Scientist: The target is a bacterial DUF433 domain-containing protein: MVNTVIHLDPAVMGGTPVFAGTRVPIATLIDYLEGGESIDDFLDGFPSVRREQVIGFLEEVKERTLAAA

The starting nanobody, numbered sequentially rather than by an antibody scheme, is: QVQLQESGGGLVQAGGSLRLSCTTSGFTSITDSLSWFRQAPGEEREFVGAILRSFSFIDYADSVKGRFTISRDNAKNTFYLQMNSLKTEDTAVYYCAKAKRFRADYPPEDYNYWGQGTQVTVSS

Predicted starting complex, target first:
């Protein structure tokens, strides 16, 4: 997963998907959003993650969802 | 009201294992977290590890990676620190702690709630 916002590496969090260059799982962003927290709240709690990585991930999900329609 | 209480400390031989418990109340959000810190005499409190209540994020200090494991019971009110392959330098008072706003760089000054601590002594 080079040049993407997501990284899968067995040595990082047991292979769980993380934001590239971090140890922060994608699932943690989802937990925050499901818990009613903002993207800004998430970024404040996980300063190794950049805003463009979060937005990039969400845009990829949107693009894939629209393409499947 | 957030309340935290550690238990399970004691004397153990080097190479041995010990499991600490932290009983919690007042953890109401999926993004609430529990952190473990330790403090040896004359030293500042040192981060040991942290877990989000949701289980999606778990992190450890490099000094304990591979030897310590944080987990939680199904009722979500007790957190555990399983300590294996203990070394004499692991001797410390161990605390569980909670910040009002979790940060994954674990500044001790952000932690507003602390247990009373439990002594772990590792003999050679």
């Amino acid at each position: 997963m080079v040049n993407t916002v997501i990284h899968l590496d067995p040595a990082v969090m047991g292979g769980t998907p993380v934001f590239a260059g971090t140890r922060v799982p994608i699932a943690t962003l989802i937990d925050y959003l499901e818990g009613g927290e903002s993207i800004d709240d998430f970024l404040d709690g996980f300063p190794s993650v950049r805003r463009e990585q979060v937005i990039g991930f969400l845009e990829e999900v949107k693009e894939r969802t629209l393409a499947a329609a | 009201q957030v309340q935290l209480q550690e238990s399970g400390g004691g004397l153990v031989q080097a190479g041995g294992s010990l499991r600490l418990s932290c009983t919690t109340s007042g953890f109401t959000s999926i993004t609430d977290s529990l952190s473990w810190f330790r403090q040896a005499p004359g030293e500042e409190r040192e981060f040991v590890g942290a877990i989000l209540r949701s289980f999606s994020f778990i992190d450890y200090a490099d000094s304990v990676k591979g030897r310590f494991t944080i987990s939680r019971d199904n009722a979500k009110n007790t957190f555990y620190l399983q300590m294996n392959s203990l070394k004499t330098e692991d001797t410390a008072v161990y605390y569980c702690a909670k910040a009002k706003r979790f940060r994954a760089d674990y500044p001790p000054e952000d932690y507003n709630y602390w247990g009373q601590g439990t002594q772990v002594t590792v003999s050679s």

Colleague: All structures and binding changes here are computed predictions, not laboratory measurements.

Scientist: The first mutant changes serine 33 to alanine in the binder's CDR1, where the serine has no lasting contact with the target. Would that hurt predicted binding?

Colleague: No, it should help, actually, and this becomes the parent sequence. Ala33 makes no lasting contact either, so the interface doesn't explain the gain.

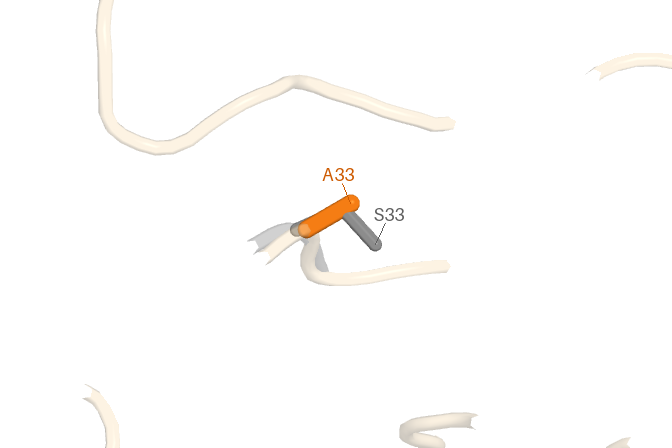
Serine 33 to alanine, old side chain gray and new orange; target residues, blue in close-ups, are too distant to appear here. Dashes in these pictures mark polar contacts in a single prediction; the text counts only contacts that most of the models share.

Scientist: Next come isoleucine 30 to glycine in CDR1, with phenylalanine 55 to glycine and phenylalanine 57 to tyrosine in CDR2. Ile30 rests against target Asp31, Phe55 has no regular partner, and Phe57 meets target Phe46. Does this strengthen or weaken the modelled complex?

Colleague: It strengthens it in the model, and all three replacements enter the parent sequence. Tyr57 still meets Phe46, neither glycine holds a contact, and binder Ser56 loses its packing against target Thr28. The glycines may let the loops settle differently, but this mutant alone can't assign credit.

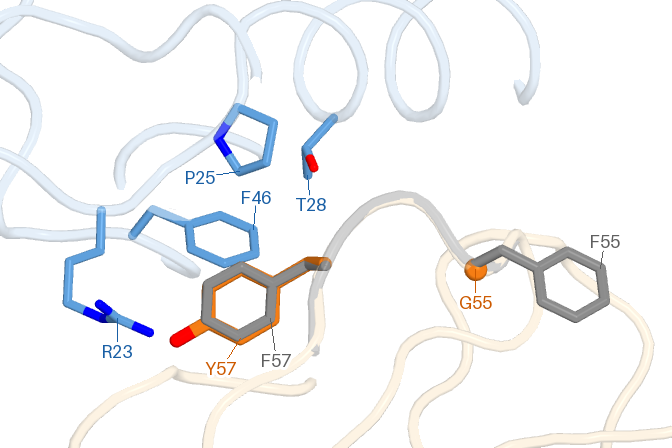
Phenylalanine 57 to tyrosine and phenylalanine 55 to glycine, with target Arg23, Pro25, Thr28 and Phe46.

Scientist: Binder Thr31 lies against target Tyr32, and Arg103 in CDR3 against target Gly45 and Pro47. How would you describe the impact of threonine 31 to isoleucine with arginine 103 to threonine?

Colleague: Negligible, most likely, so the parent sequence stays. Ile31 reaches target Asp31 and Glu37 as well as Tyr32, while Thr103 keeps only Gly45. The extra contacts bring no evident benefit.

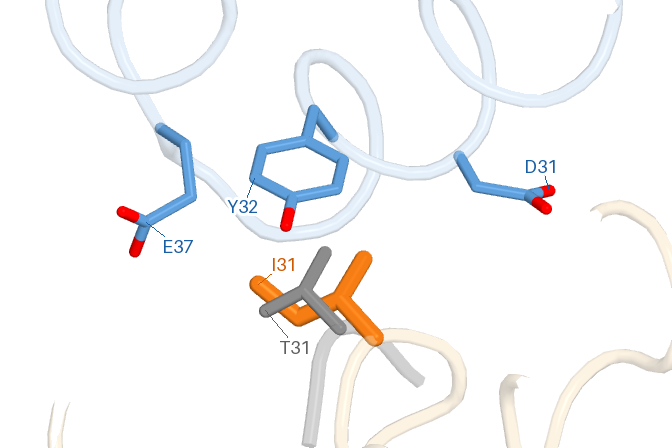
Threonine 31 to isoleucine, with target Asp31, Tyr32 and Glu37.

Scientist: Could tyrosine 57 to isoleucine with arginine 103 to isoleucine boost predicted affinity? The tyrosine touches target Phe46, and the arginine the flanking Gly45 and Pro47.

Colleague: No, it likely reduces binding sharply. No reliable bound arrangement emerges, so new contacts are unknown. Branched isoleucine may fit Phe46 less well than an aromatic ring does, but either replacement could be responsible.

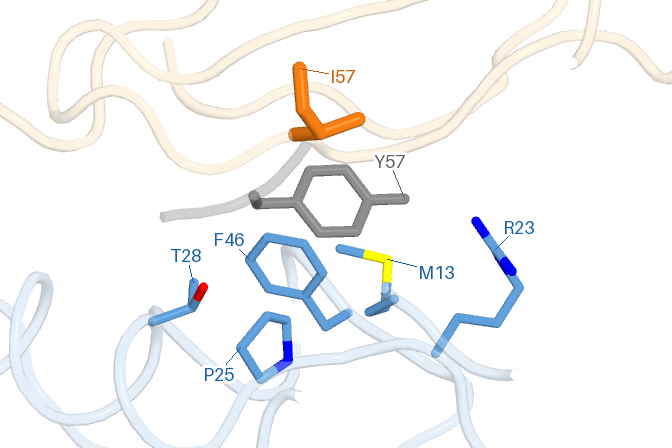
Tyrosine 57 to isoleucine, overlaid on the parent's pose, with target Met13, Arg23, Pro25, Thr28 and Phe46.

Scientist: Take threonine 31 to tyrosine, arginine 103 to methionine and aspartate 105 to serine. On the target, the threonine contacts Tyr32, the arginine contacts Gly45 and Pro47, and the aspartate grazes Pro47. Is this mutant expected to bind less well than the parent sequence?

Colleague: Yes, much weaker binding is predicted. The binder can't be placed with confidence. A bulky Tyr31 might crowd the target's helix, or CDR3 might lose its shape; the effects can't be separated.

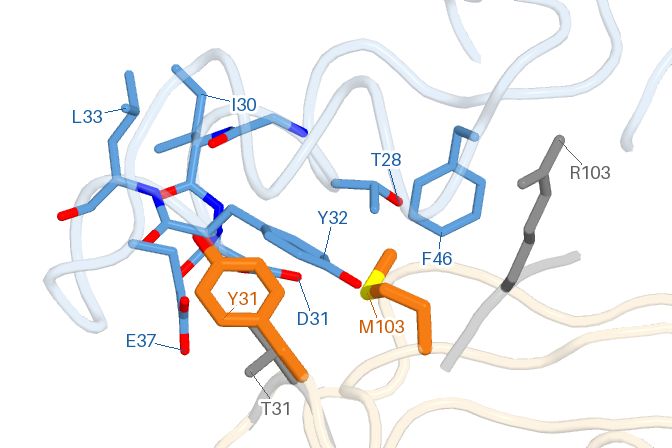
Arginine 103 to methionine and threonine 31 to tyrosine, overlaid on the parent's pose, with target residues including Asp31, Tyr32, Glu37 and Phe46.

Scientist: Ser54 in CDR2 sits against target Asp31 and hydrogen-bonds to it. Would serine 54 to histidine hurt how the binder sticks?

Colleague: Yes, it's predicted to hurt badly. His54 still touches Asp31, but the hydrogen bond disappears, as does the salt bridge from binder Asp59 to target Arg23. A small hydroxyl suits a nearby carboxylate, whereas the larger ring probably displaces the loop.

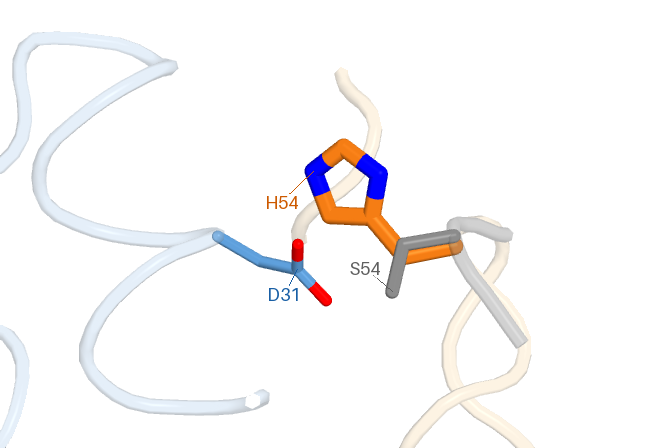
Serine 54 to histidine, with target Asp31.

Scientist: In CDR3, Arg101 forms salt bridges with target Glu37 and Asp41, and Phe102 leans on target Phe46. Does arginine 101 to asparagine with phenylalanine 102 to serine strengthen or weaken the complex?

Colleague: It weakens it greatly in the prediction, leaving no trustworthy pose. The pair removes both a positive charge facing an acidic patch and a ring covering a hydrophobic one. Either loss could account for the result.

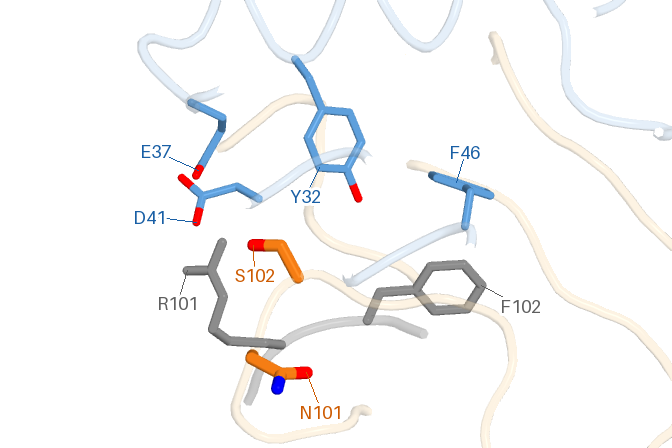
Phenylalanine 102 to serine and arginine 101 to asparagine, overlaid on the parent's pose, with target Tyr32, Glu37, Asp41 and Phe46.

Scientist: Ser56 in CDR2 nestles against target Ala27 and hydrogen-bonds to Thr28 and Asp31 in the same helix. What impact is expected from serine 56 to glycine?

Colleague: Strongly negative, most likely. Gly56 bonds to both residues through its backbone, and binder Tyr57 picks up target Pro25, but the Ala27 contact goes. Serine's side chain probably supplies a fit and a restraint on the loop that glycine lacks.

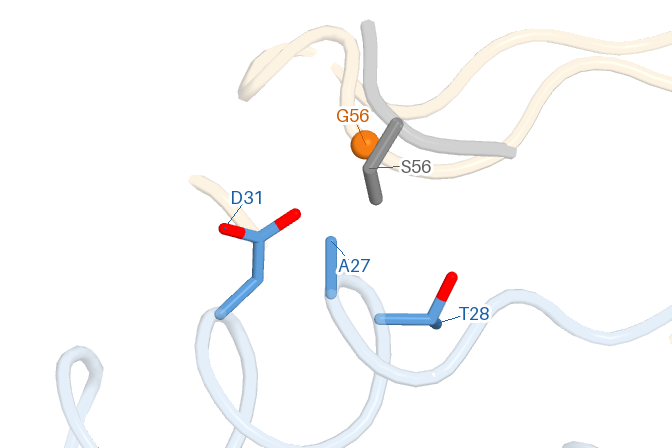
Serine 56 to glycine, with target Ala27, Thr28 and Asp31.

Scientist: Could tyrosine 57 to phenylalanine with alanine 99 to proline raise predicted affinity? Tyr57 adjoins target Phe46, while Ala99 in CDR3 has no persistent target contact.

Colleague: No, binding likely stays level, and neither is kept. Phe57 retains the Phe46 contact and Pro99 gains none, suggesting that the tyrosine's hydroxyl is dispensable.

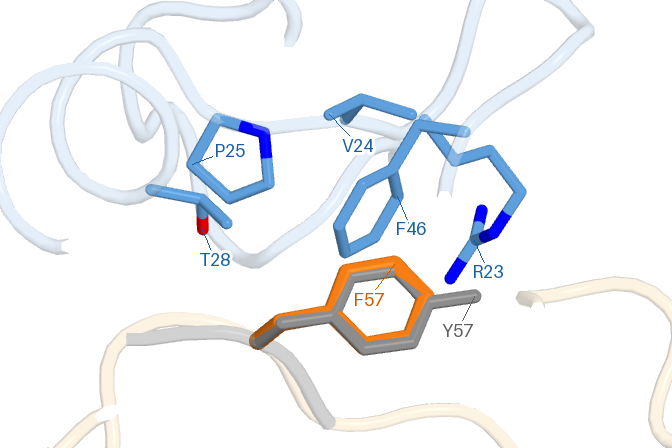
Tyrosine 57 to phenylalanine, with target Arg23, Val24, Pro25, Thr28 and Phe46.

Scientist: Back at the binder's Ser54, which hydrogen-bonds to target Asp31, would one anticipate poorer predicted binding from serine 54 to glycine?

Colleague: Yes, weaker binding is expected, though the drop is smaller than with histidine. Gly54 only brushes Asp31, while binder Ser56 regains its packing against target Thr28. Losing the hydrogen bond seems costly even without added bulk.

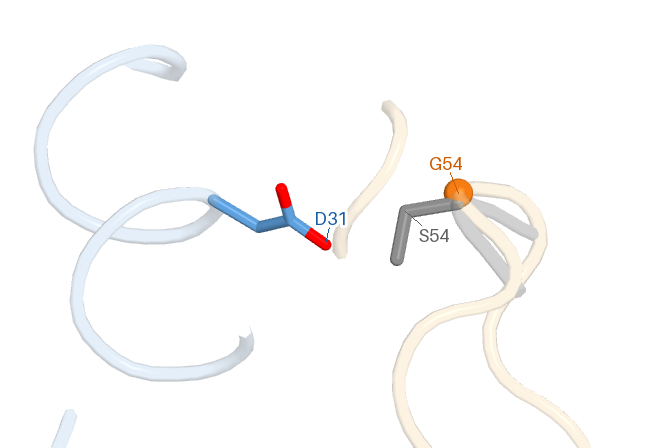
Serine 54 to glycine, with target Asp31.

Scientist: Binder Ser56 engages target Ala27, Thr28 and Asp31, and Asp59 in CDR2 pairs with target Arg23. Would serine 56 to threonine with aspartate 59 to tyrosine hurt binding?

Colleague: Yes, it's predicted to hurt severely, and the binder's placement becomes uncertain. Threonine keeps a hydroxyl but adds a methyl that may not fit, while tyrosine can't form the salt bridge. Neither can be blamed alone.

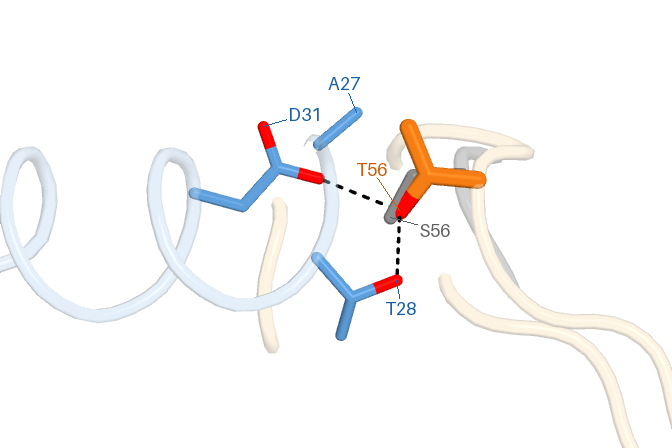
Serine 56 to threonine, with target Ala27, Thr28 and Asp31.

Scientist: Does arginine 103 to glycine, at the binder's contact with target Gly45 and Pro47, strengthen or weaken the modelled complex?

Colleague: It is predicted to weaken it substantially, with no dependable pose to inspect. Glycine removes the side chain and frees the backbone, which may unsettle the stretch of CDR3 lying along that target loop.

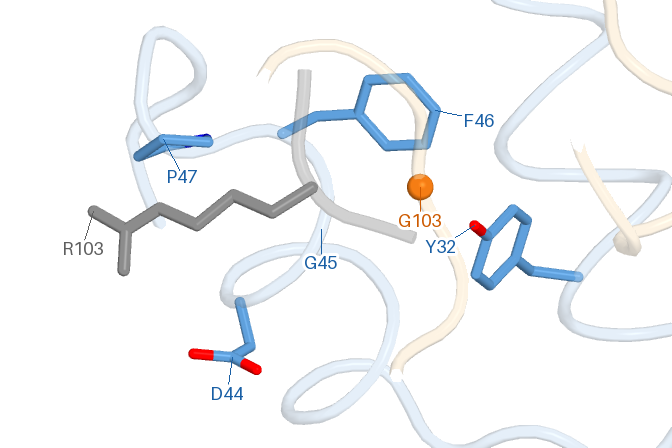
Arginine 103 to glycine, with target Tyr32, Asp44, Gly45, Phe46 and Pro47.

Scientist: And at that same contact, how would you describe the predicted impact of arginine 103 to threonine alone?

Colleague: Negligible, most likely, so the parent sequence keeps arginine. Thr103 just skims target Asp44 and Gly45, and binder Tyr57 adds a contact with target Pro25. Compared with glycine, this suggests that having a side chain here matters more than its charge or length.

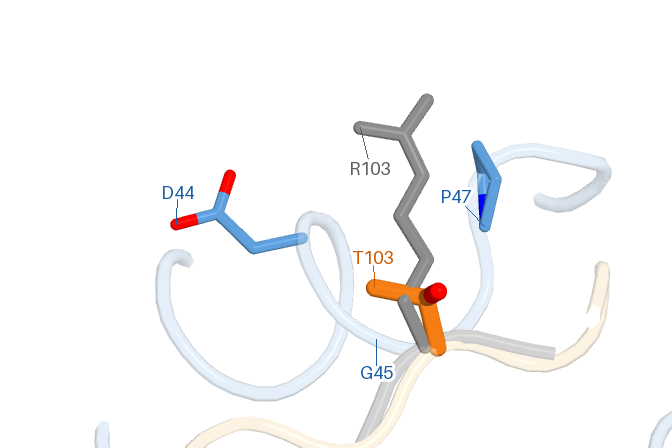
Arginine 103 to threonine, with target Asp44, Gly45 and Pro47.

Scientist: Could serine 56 to leucine improve on the serine's hold on target Ala27, Thr28 and Asp31?

Colleague: No, predicted binding falls steeply, and no convincing complex forms in the model. Leucine's side chain can't hydrogen-bond and is probably too large to sit so close to the helix.

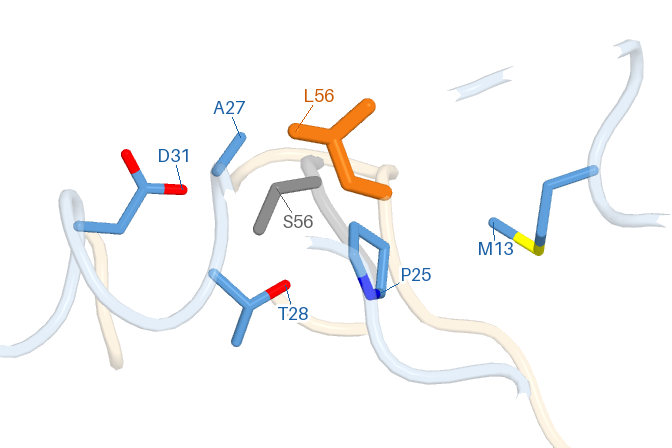
Serine 56 to leucine, with target Met13, Pro25, Ala27, Thr28 and Asp31.

Scientist: Consider serine 54 to tyrosine with isoleucine 58 to valine, both in CDR2. The serine bonds to target Asp31, and the isoleucine lightly touches target Met13. Would one anticipate a drop in predicted binding?

Colleague: Yes, far weaker binding is predicted. Val58 still grazes Met13, but Tyr54 has no stable partner, and binder Ser56 loses target Ala27, Thr28 and Asp31. Binder Thr31, Tyr57 and Arg103 gain contacts with target Glu37, Pro25 and Asp44 respectively, the last a salt bridge, without compensating. The large ring plausibly pushes CDR2 off the helix, though valine may contribute.

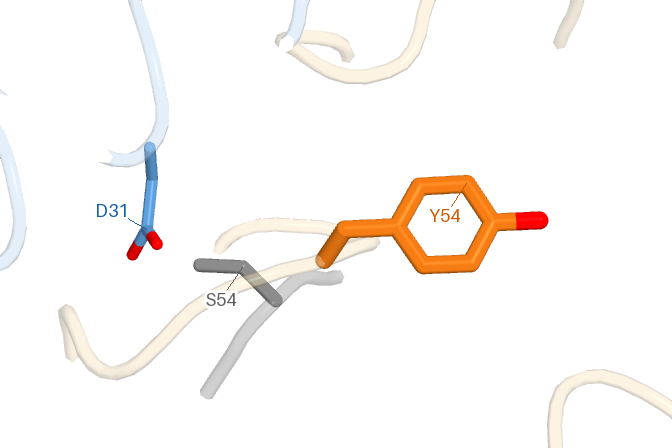
Serine 54 to tyrosine, with target Asp31.

Scientist: Binder Thr31 touches target Tyr32. Ala104 in CDR3 rests on target Phe46 and shares a backbone hydrogen bond with target Gly45. Would threonine 31 to methionine with alanine 104 to serine hurt binding?

Colleague: Yes, it's predicted to hurt. Those contacts all survive, Ser104 adds a hydrogen bond to the Gly45 backbone, and binder Tyr57 reaches target Val24. The contacts don't explain the decline.

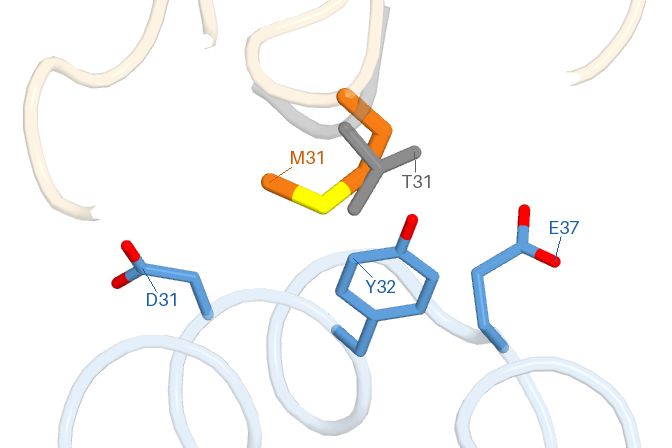
Threonine 31 to methionine, with target Asp31, Tyr32 and Glu37.

Scientist: Binder Gly30 has no lasting contact, and Tyr57 lies against target Phe46. Does glycine 30 to isoleucine with tyrosine 57 to phenylalanine strengthen or weaken the modelled complex?

Colleague: It strengthens it in the prediction, so both starting residues return to the parent sequence. Ile30 brushes target Asp31, and Phe57 keeps the Phe46 contact. Isoleucine may steady CDR1, but the contacts change little and neither replacement is isolated.

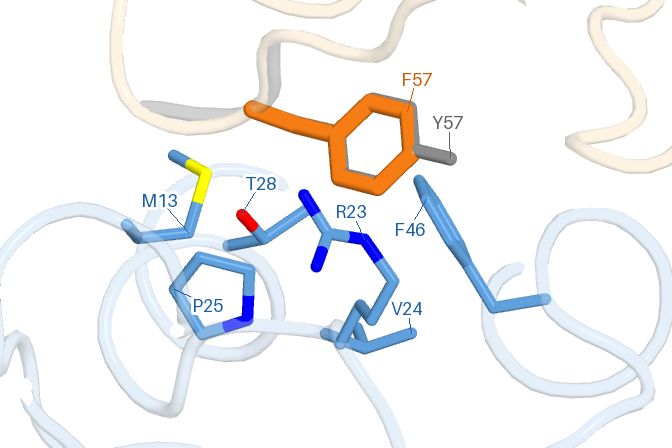
Tyrosine 57 to phenylalanine, with target Met13, Arg23, Val24, Pro25, Thr28 and Phe46.

Scientist: Which design ranks highest overall?

Colleague: That latest mutant: QVQLQESGGGLVQAGGSLRLSCTTSGFTSITDALSWFRQAPGEEREFVGAILRSGSFIDYADSVKGRFTISRDNAKNTFYLQMNSLKTEDTAVYYCAKAKRFRADYPPEDYNYWGQGTQVTVSS

It is predicted to bind far better than the start, with moderate confidence in its interface. The net replacements are serine 33 to alanine and phenylalanine 55 to glycine. The first helps alone, and the second is all that separates this design from the lower-ranked first mutant. Neither position contacts the target consistently, so both may act through loop shape.

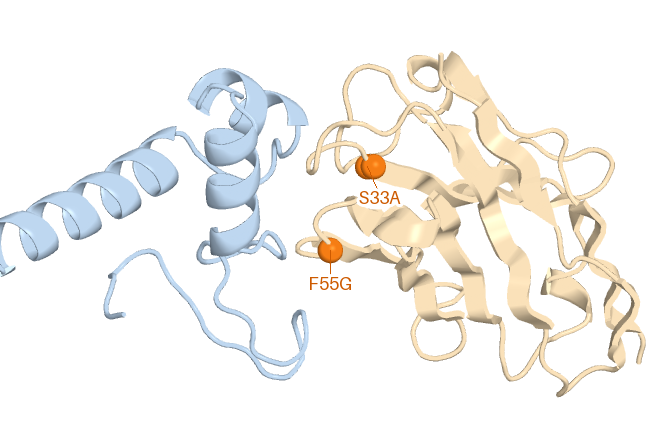
The whole final complex, target pale blue and binder pale orange, with side chains that differ from the start as orange spheres.

Scientist: So what does this target want from a binder?

Colleague: The predictions most clearly favor small hydroxyl side chains, Ser54 and Ser56, against the target helix bearing Ala27, Thr28 and Asp31. They also favor Ala33 and Gly55 in supporting roles.

Evidence from combined replacements is less direct. It favors aromatic rings at binder positions 57 and 102 around target Phe46, with either phenylalanine or tyrosine at 57, and complementary charges: binder Arg101 facing target Glu37 and Asp41, and binder Asp59 facing target Arg23. The best design also keeps Thr31 against target Tyr32, and Ala104 backbone-bonded to target Gly45.

Binder position 103 accepts arginine or threonine. The predictions argue against glycine at 54, 56 or 103, bulky side chains at 54 or 56, and assuming that extra contacts mean tighter binding.